# Reading a nanobody's interface with PhnA, one substitution at a time

Our target was the PhnA protein from Myxococcia, or possibly one domain of it: MAKGKDKHNAYQNALQLLGKDLARRAKSKCELSGTPGTLRIFDLEGFGTEPSLDHTLMVCPEVAAHLEHKGLKGAALHYLETAVWSELPVIRRAAVRILEAVDEPWAREAIDNAKMMDANTAEDDEVY

We started from this nanobody, 112 residues long: EVQLVESGGGLVQAGGSLRLSCVASGITISDRTLAWYRQPPGNERDWVATIRGELLYYADSVKGRFTVSRDNAKNTLYLQMNSLEPEDTATYYCWDYANNIWGQGTLVTVSS

Co-folded model of the target and the binder:
């Protein structure tokens, strides 16, 4: 049986193998905020699930913190109200994760818009 | 350079109608995801309507009263607002998803 350290290293290697495809998809911009700059891979499922383009994305450090429910200051979160219109289900899912921690009327409306997009995209594209 | 310019705002009595225009430059608006948002005085920005290709989405508060459309020949997005209510008073903005660009807004005031 692999030790926990070895399992963590294998997980990190699997994430790195996705990196070329993720970078190509992200086009050098945070996939939630559109901010250019330093990006890292964020896995919405986390350790214990096989990494996949369907639940990983490239994000800037600030958005990565938002995905961990840190630094949730109202003015810094306005990118979320438009991110829910992304054609990519993984981006809409990531936006909803942050919005669920905001608890304001505009955030609830944004979540509903993501749900409407999910319904329409699922009919046209069975990518999950 | 991509720009969106809203116009058509003004003062209108409750029950009246108004059509807003959003003229785009630097992009062609056909088949794009575009939206209208509004910010009431002293309040946060609210979503109004989105057009994505041929799909139309409306906030519950405006369904049946507002219609979004585009005119590709004029490179213009429209918001037709009917049966206006004082609660519709806001600065209205158009937005382009692909470039994440906002217009400067046009003020609509609905009086009782």
């Amino acid at each position: 049986m692999a030790k926990g350290k070895d399992k963590h290293n294998a997980y990190q290697n699997a994430l790195q193998l996705l990196g070329k495809d993720l970078a190509r998809r992200a086009k050098s911009k945070c996939e939630l905020s559109g901010t250019p700059g330093t990006l890292r891979i964020f896995d919405l499922e986390g350790f214990g699930t096989e990494p996949s383009l369907d639940h990983t994305l490239m994000v800037c450090p600030e958005v990565a913190a938002h995905l961990e429910h840190k630094g949730l200051k109202g003015a810094a979160l306005h990118y979320l109200e438009t991110a829910v219109w992304s054609e990519l289900p993984v981006i809409r899912r990531a936006a909803v994760r942050i919005l669920e921690a905001v608890d304001e009327p505009w955030a609830r409306e944004a979540i509903d818009n993501a749900k409407m997009m999910d319904a329409n995209t699922a009919e046209d594209d069975e990518v999950y | 350079e991509v720009q969106l310019v809203e116009s058509g705002g003004g003062l209108v009595q409750a029950g009246g109608s108004l059509r807003l225009s959003c003229v785009a430059s630097g992009i062609t608006i056909s088949d794009r995801t575009l939206a209208w948002y509004r910010q009431p005085p002293g309040n946060e920005r609210d979503w109004v309507a989105t057009i994505r290709g041929e799909l139309l989405y409306y906030a519950d508060s405006v369904k049946g009263r507002f219609t979004v459309s585009r005119d590709n020949a004029k490179n213009t997005l429209y918001l037709q607002m009917n049966s206006l209510e004082p609660e519709d008073t806001a600065t209205y903005y158009c937005w382009d998803y692909a470039n994440n660009i906002w217009g400067q807004g046009t003020l609509v005031t609905v009086s009782s």

Residues are numbered sequentially along each chain, so these are not standard antibody numbers. Every structure here was computed, and every change in binding reflects how a structure prediction model rated that variant's interface, with nothing measured.

The site was largely helical, with the target's W85 in the middle. The binder surrounded that ring with framework residues Y37 and W47, CDR2 residues T50 and Y57, and CDR3 residues W95 and Y97. On either side, the binder's R45 and R52 formed salt bridges with the target's E81 and E87, respectively.

Each trial was made from the best design so far and compared with it. We'll call that design the reference.

## Trial 1: Y97K

Y97K, in CDR3, was predicted to impair binding. The tyrosine had rested against the target's W85 and S86 and hydrogen-bonded to S86. With lysine there, the model could not place the binder confidently, so we have no new contacts to read. A flexible, charged chain was probably a poor substitute for a flat ring beside a tryptophan.

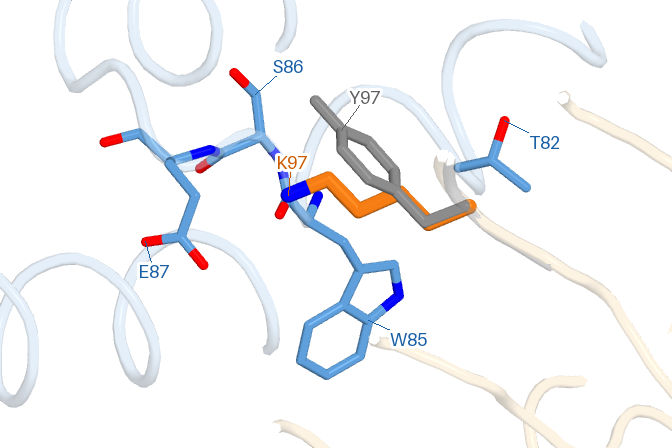
Y97K beside the target's T82, W85, S86 and E87, with the old side chain in gray, the new one in orange and target residues in blue. In every panel, a dashed line is a polar contact in that particular model; only those that persist from model to model count as bonds in the text.

## Trial 2: W95S + Y97S

Predicted binding also suffered with W95S + Y97S. The binder's W95, another CDR3 residue, had covered the target's T82 and W85, so this pair took two rings away from W85 at once. No dependable pose emerged. Serines are presumably too small to cover that surface, though we cannot divide the cost between them.

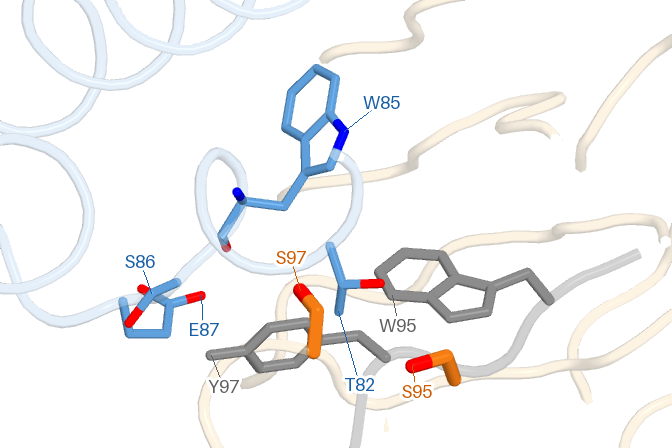
W95S + Y97S with the target's T82, W85, S86 and E87.

## Trial 3: T50L

In CDR2, T50L was predicted to impair binding. The threonine had sat directly against the target's W85, and the leucine variant had no reliable placement. You might expect a more hydrophobic residue to suit a tryptophan, but leucine is also larger and may not have had room.

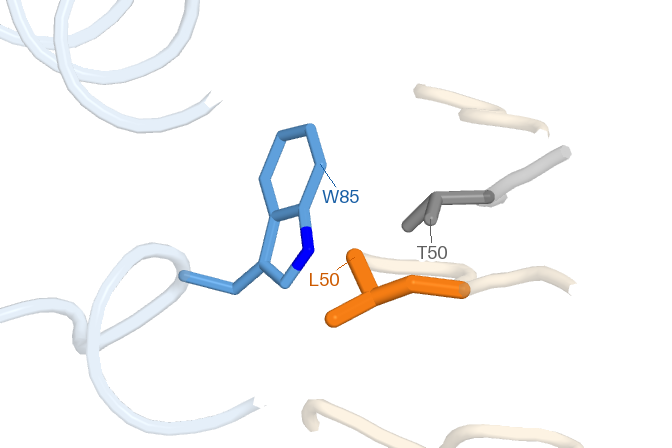
T50L next to the target's W85.

## Trial 4: W95Q

The model expected W95Q to impair binding. Here the tryptophan lying on the target's T82 and W85 was replaced by itself, and that was enough to leave the pose uncertain. Like serine, glutamine is polar and lacks the broad face that this patch seems to favor.

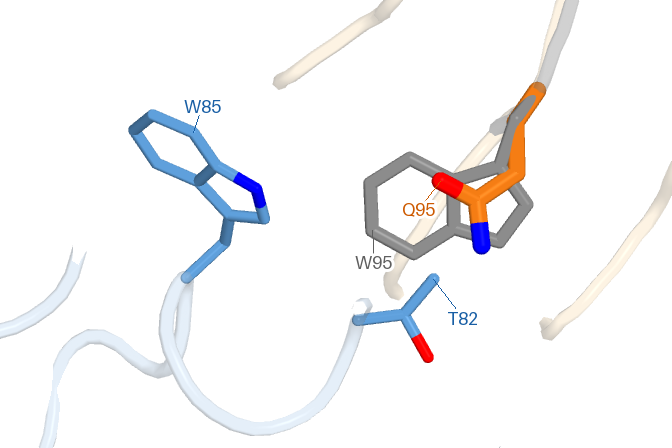
W95Q with the target's T82 and W85.

## Trial 5: A98K + N99D

A98K + N99D lowered predicted binding. Neither of these CDR3 positions had been in steady contact with the target, yet the variant could not be docked with confidence. The contacts do not explain this result.

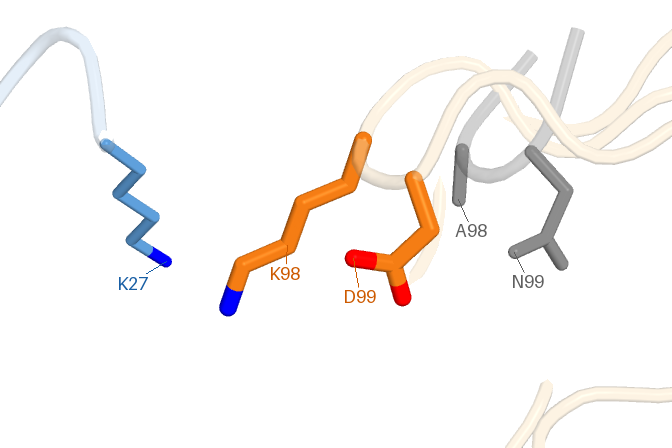
A98K + N99D, shown with the target's K27.

## Trial 6: Y57K

Back in CDR2, Y57K was predicted to impair binding. The tyrosine had lain across the target's W85 and M116 and formed a hydrogen bond with N120. Lysine yielded no trustworthy pose, perhaps because it traded a ring for a charge on a largely nonpolar patch.

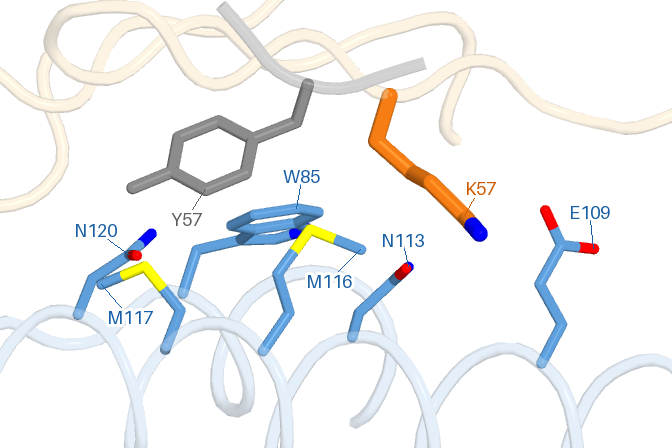
Y57K among the target's W85, N113, M116, M117 and N120.

## Trial 7: Y57F

Y57F was predicted to improve binding. Phenylalanine kept the packing against the target's W85 and M116 and gave up the hydrogen bond to N120. Set beside the lysine result, this suggests that the ring mattered and the hydroxyl was dispensable.

Contacts moved elsewhere too. Backbone hydrogen bonds appeared between the binder's W47 and the target's E81, and between the binder's D60 and the target's E109, while the binder's D46 came near the like-charged E81. The gain may therefore have involved a small reseating. This variant became the reference.

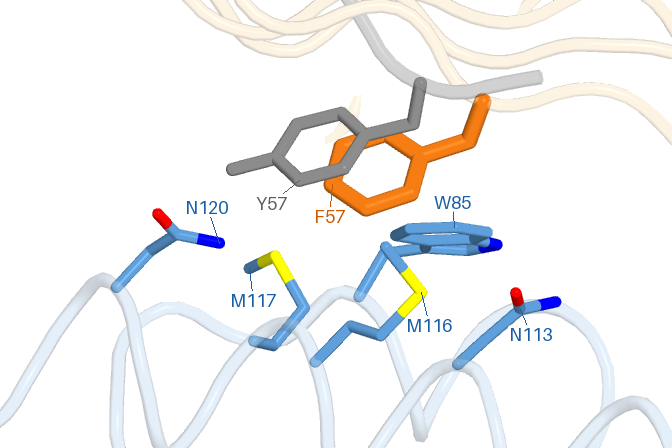
Y57F with the target's W85, N113, M116, M117 and N120.

## Trial 8: L55K

With L55K, also in CDR2, predicted binding improved. Lysine leaned on the target's N120, as leucine had. Around it, the binder's R52 gained a hydrogen bond to N120 and F57 began to pack against that residue, while the three framework-side contacts from the previous trial disappeared.

The target's sequence turns strongly acidic just past N120, so a positive charge may have suited the neighborhood, although K55 formed no salt bridge. The reference now carried Y57F + L55K.

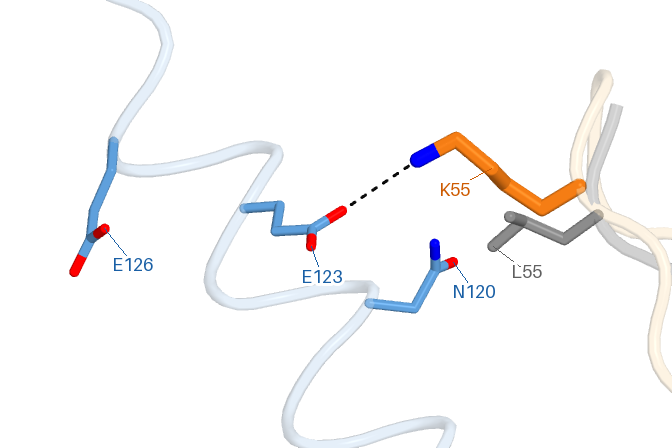
L55K near the target's N120, E123 and E126.

## Trial 9: R32D + T33I

The CDR1 pair R32D + T33I was predicted to improve binding. Position 32 had no steady contact with the target as either arginine or aspartate. At position 33, threonine had only grazed the target's W85 and E87, whereas isoleucine packed against both.

Extra nonpolar bulk beside W85 is a plausible explanation, but neither substitution was tried alone, so the credit stays with the pair. Both joined L55K and Y57F in the reference.

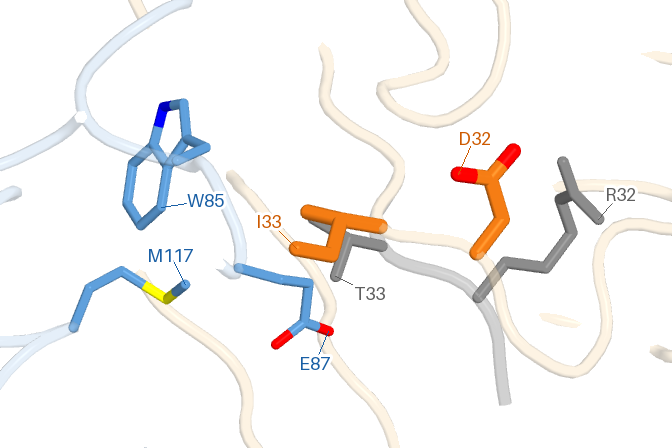
R32D + T33I with the target's W85, E87 and M117.

## Trial 10: N99D

N99D, in CDR3, was predicted to impair binding sharply. Neither asparagine nor aspartate held a steady contact with the target, but the binder shifted its pose and its I33 lost contact with the target's W85. The effect seems to have been indirect, and the contacts do not tell us what caused the shift.

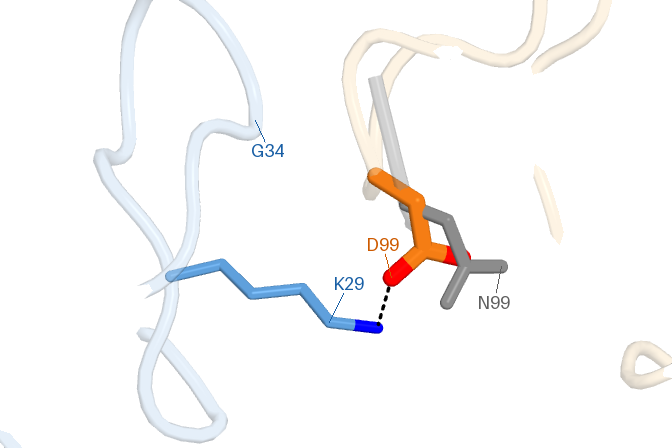
N99D, shown with the target's K29 and G34.

## Trial 11: L56T + N99D

A large drop in predicted binding followed L56T + N99D. The binder's L56, in CDR2, had made no lasting contact with the target, and neither had N99. This time the model settled on no convincing pose. Since N99D alone had already been costly, we learned little about L56T except that it brought no rescue.

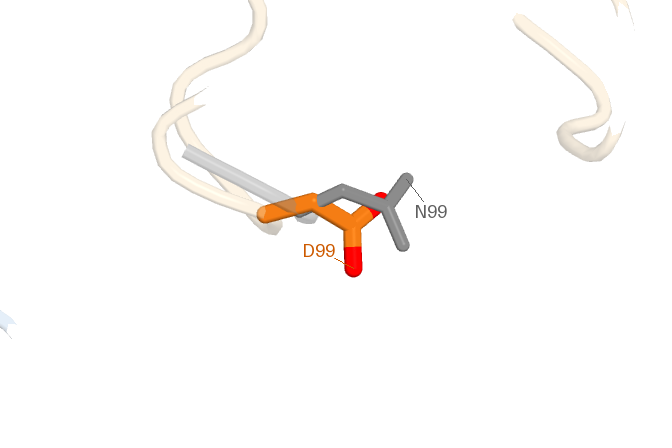
N99D from the L56T + N99D variant, with no target residue close enough to draw.

## Trial 12: A98K

A98K left predicted binding essentially unchanged. This CDR3 position stayed out of steady contact with the target as alanine and as lysine, which probably explains why a long, charged side chain was tolerated. The reference kept its alanine.

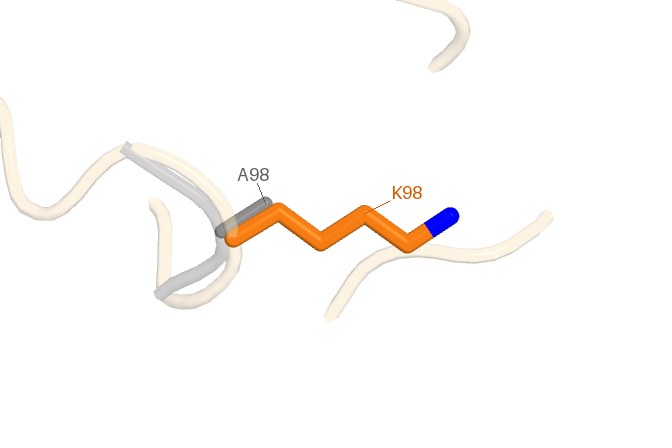
A98K, with no target residue near enough to be shown.

## Trial 13: R52F

For R52F, in CDR2, the model predicted severely impaired binding. In the reference, the arginine formed salt bridges with the target's E87 and D124, hydrogen-bonded to N120 and packed against M117. Phenylalanine kept the M117 contact and added one with T121, but lost all the polar interactions. Packing apparently could not replace a positive charge between two acidic side chains.

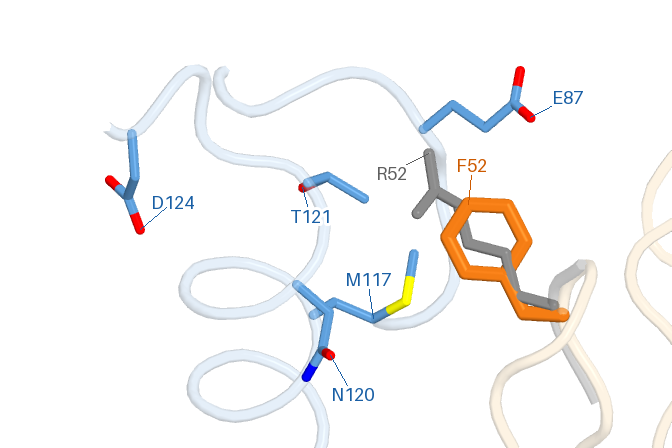
R52F amid the target's E87, M117, N120, T121 and D124.

## Trial 14: A98K + N99D

On this reference, A98K + N99D made little difference to predicted binding, and it was not kept. Neither position touched the target steadily, before or after.

Recall that N99D alone had been very costly on the same reference. The neighboring lysine may have offset the aspartate's charge, but that cannot be the whole story, because the same pair had lowered predicted binding in the starting design. The effect depended on the rest of the binder in a way the contacts leave unexplained.

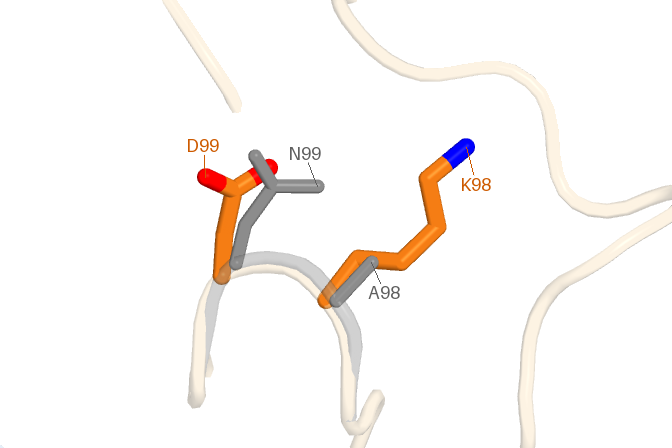
A98K + N99D, with no target residue within drawing range.

## Trial 15: R52F + F57Y

R52F + F57Y was predicted to impair binding greatly. It removed the arginine that bridged the target's E87 and D124, and restored the hydroxyl on the ring facing W85, M116 and N120. No reliable pose remained. Each substitution had looked unfavorable in an earlier comparison, and R52F alone could account for a large drop.

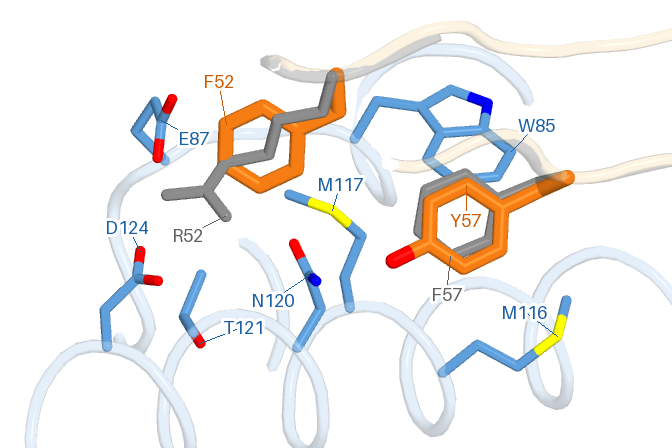
R52F + F57Y with the target's W85, E87, M116, N120 and D124.

## Trial 16: F57M + N100L

Predicted binding fell steeply with F57M + N100L. The binder's F57 had packed against the target's W85, M116 and N120, while N100, in CDR3, had only brushed G34. The variant's placement was uncertain. A preference for a ring at position 57 would fit tyrosine, phenylalanine, lysine and methionine alike, but N100L may have contributed here.

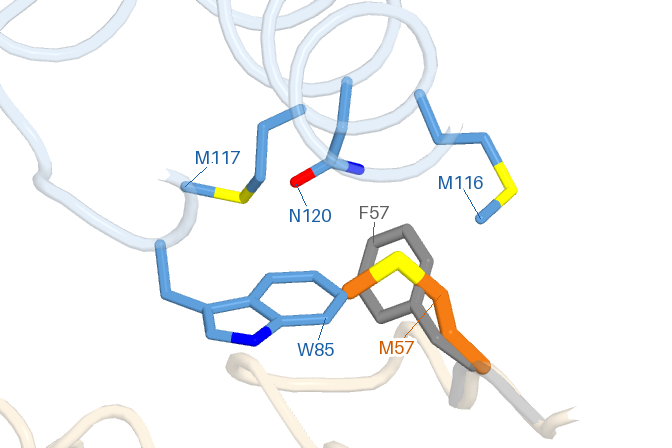
F57M from the F57M + N100L variant, with the target's W85, M116, M117 and N120.

## What this target wants from a binder

The best design overall came from trial 9 and carried R32D + T33I + L55K + Y57F: EVQLVESGGGLVQAGGSLRLSCVASGITISDDILAWYRQPPGNERDWVATIRGEKLFYADSVKGRFTVSRDNAKNTLYLQMNSLEPEDTATYYCWDYANNIWGQGTLVTVSS

Its interface was modelled with confidence, and its predicted binding was far better than that of the starting design.

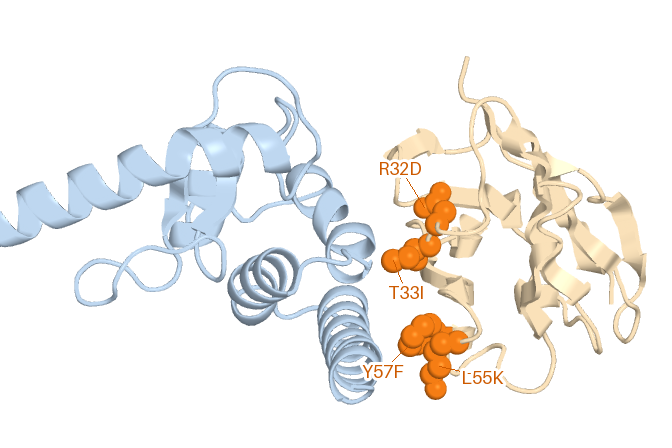
The whole final complex, with the target in pale blue, the binder in pale orange and the side chains that differ from the start as orange spheres.

Above all, the predictions favor enclosing the target's W85. On the binder, that meant large aromatics at 95 and 97, a compact threonine at 50, and a ring at 57, where phenylalanine did better than tyrosine. Isoleucine at 33 added packing, though it was tested only together with D32. The framework supplied further contacts through Y37, W47, W102 and R45, none of which was varied.

Toward the acidic edge of the site, the predictions favor positive charge on the binder: arginine at 52 to reach the target's E87 and D124, and lysine at 55 beside N120.

They argue against swapping the rings around W85 for polar or charged side chains, putting leucine at 50, or trading the salt bridges at 52 for nonpolar packing. They also disfavor aspartate at 99 without a lysine beside it, a reminder that a residue with no steady target contact can still change how the modelled binder sits.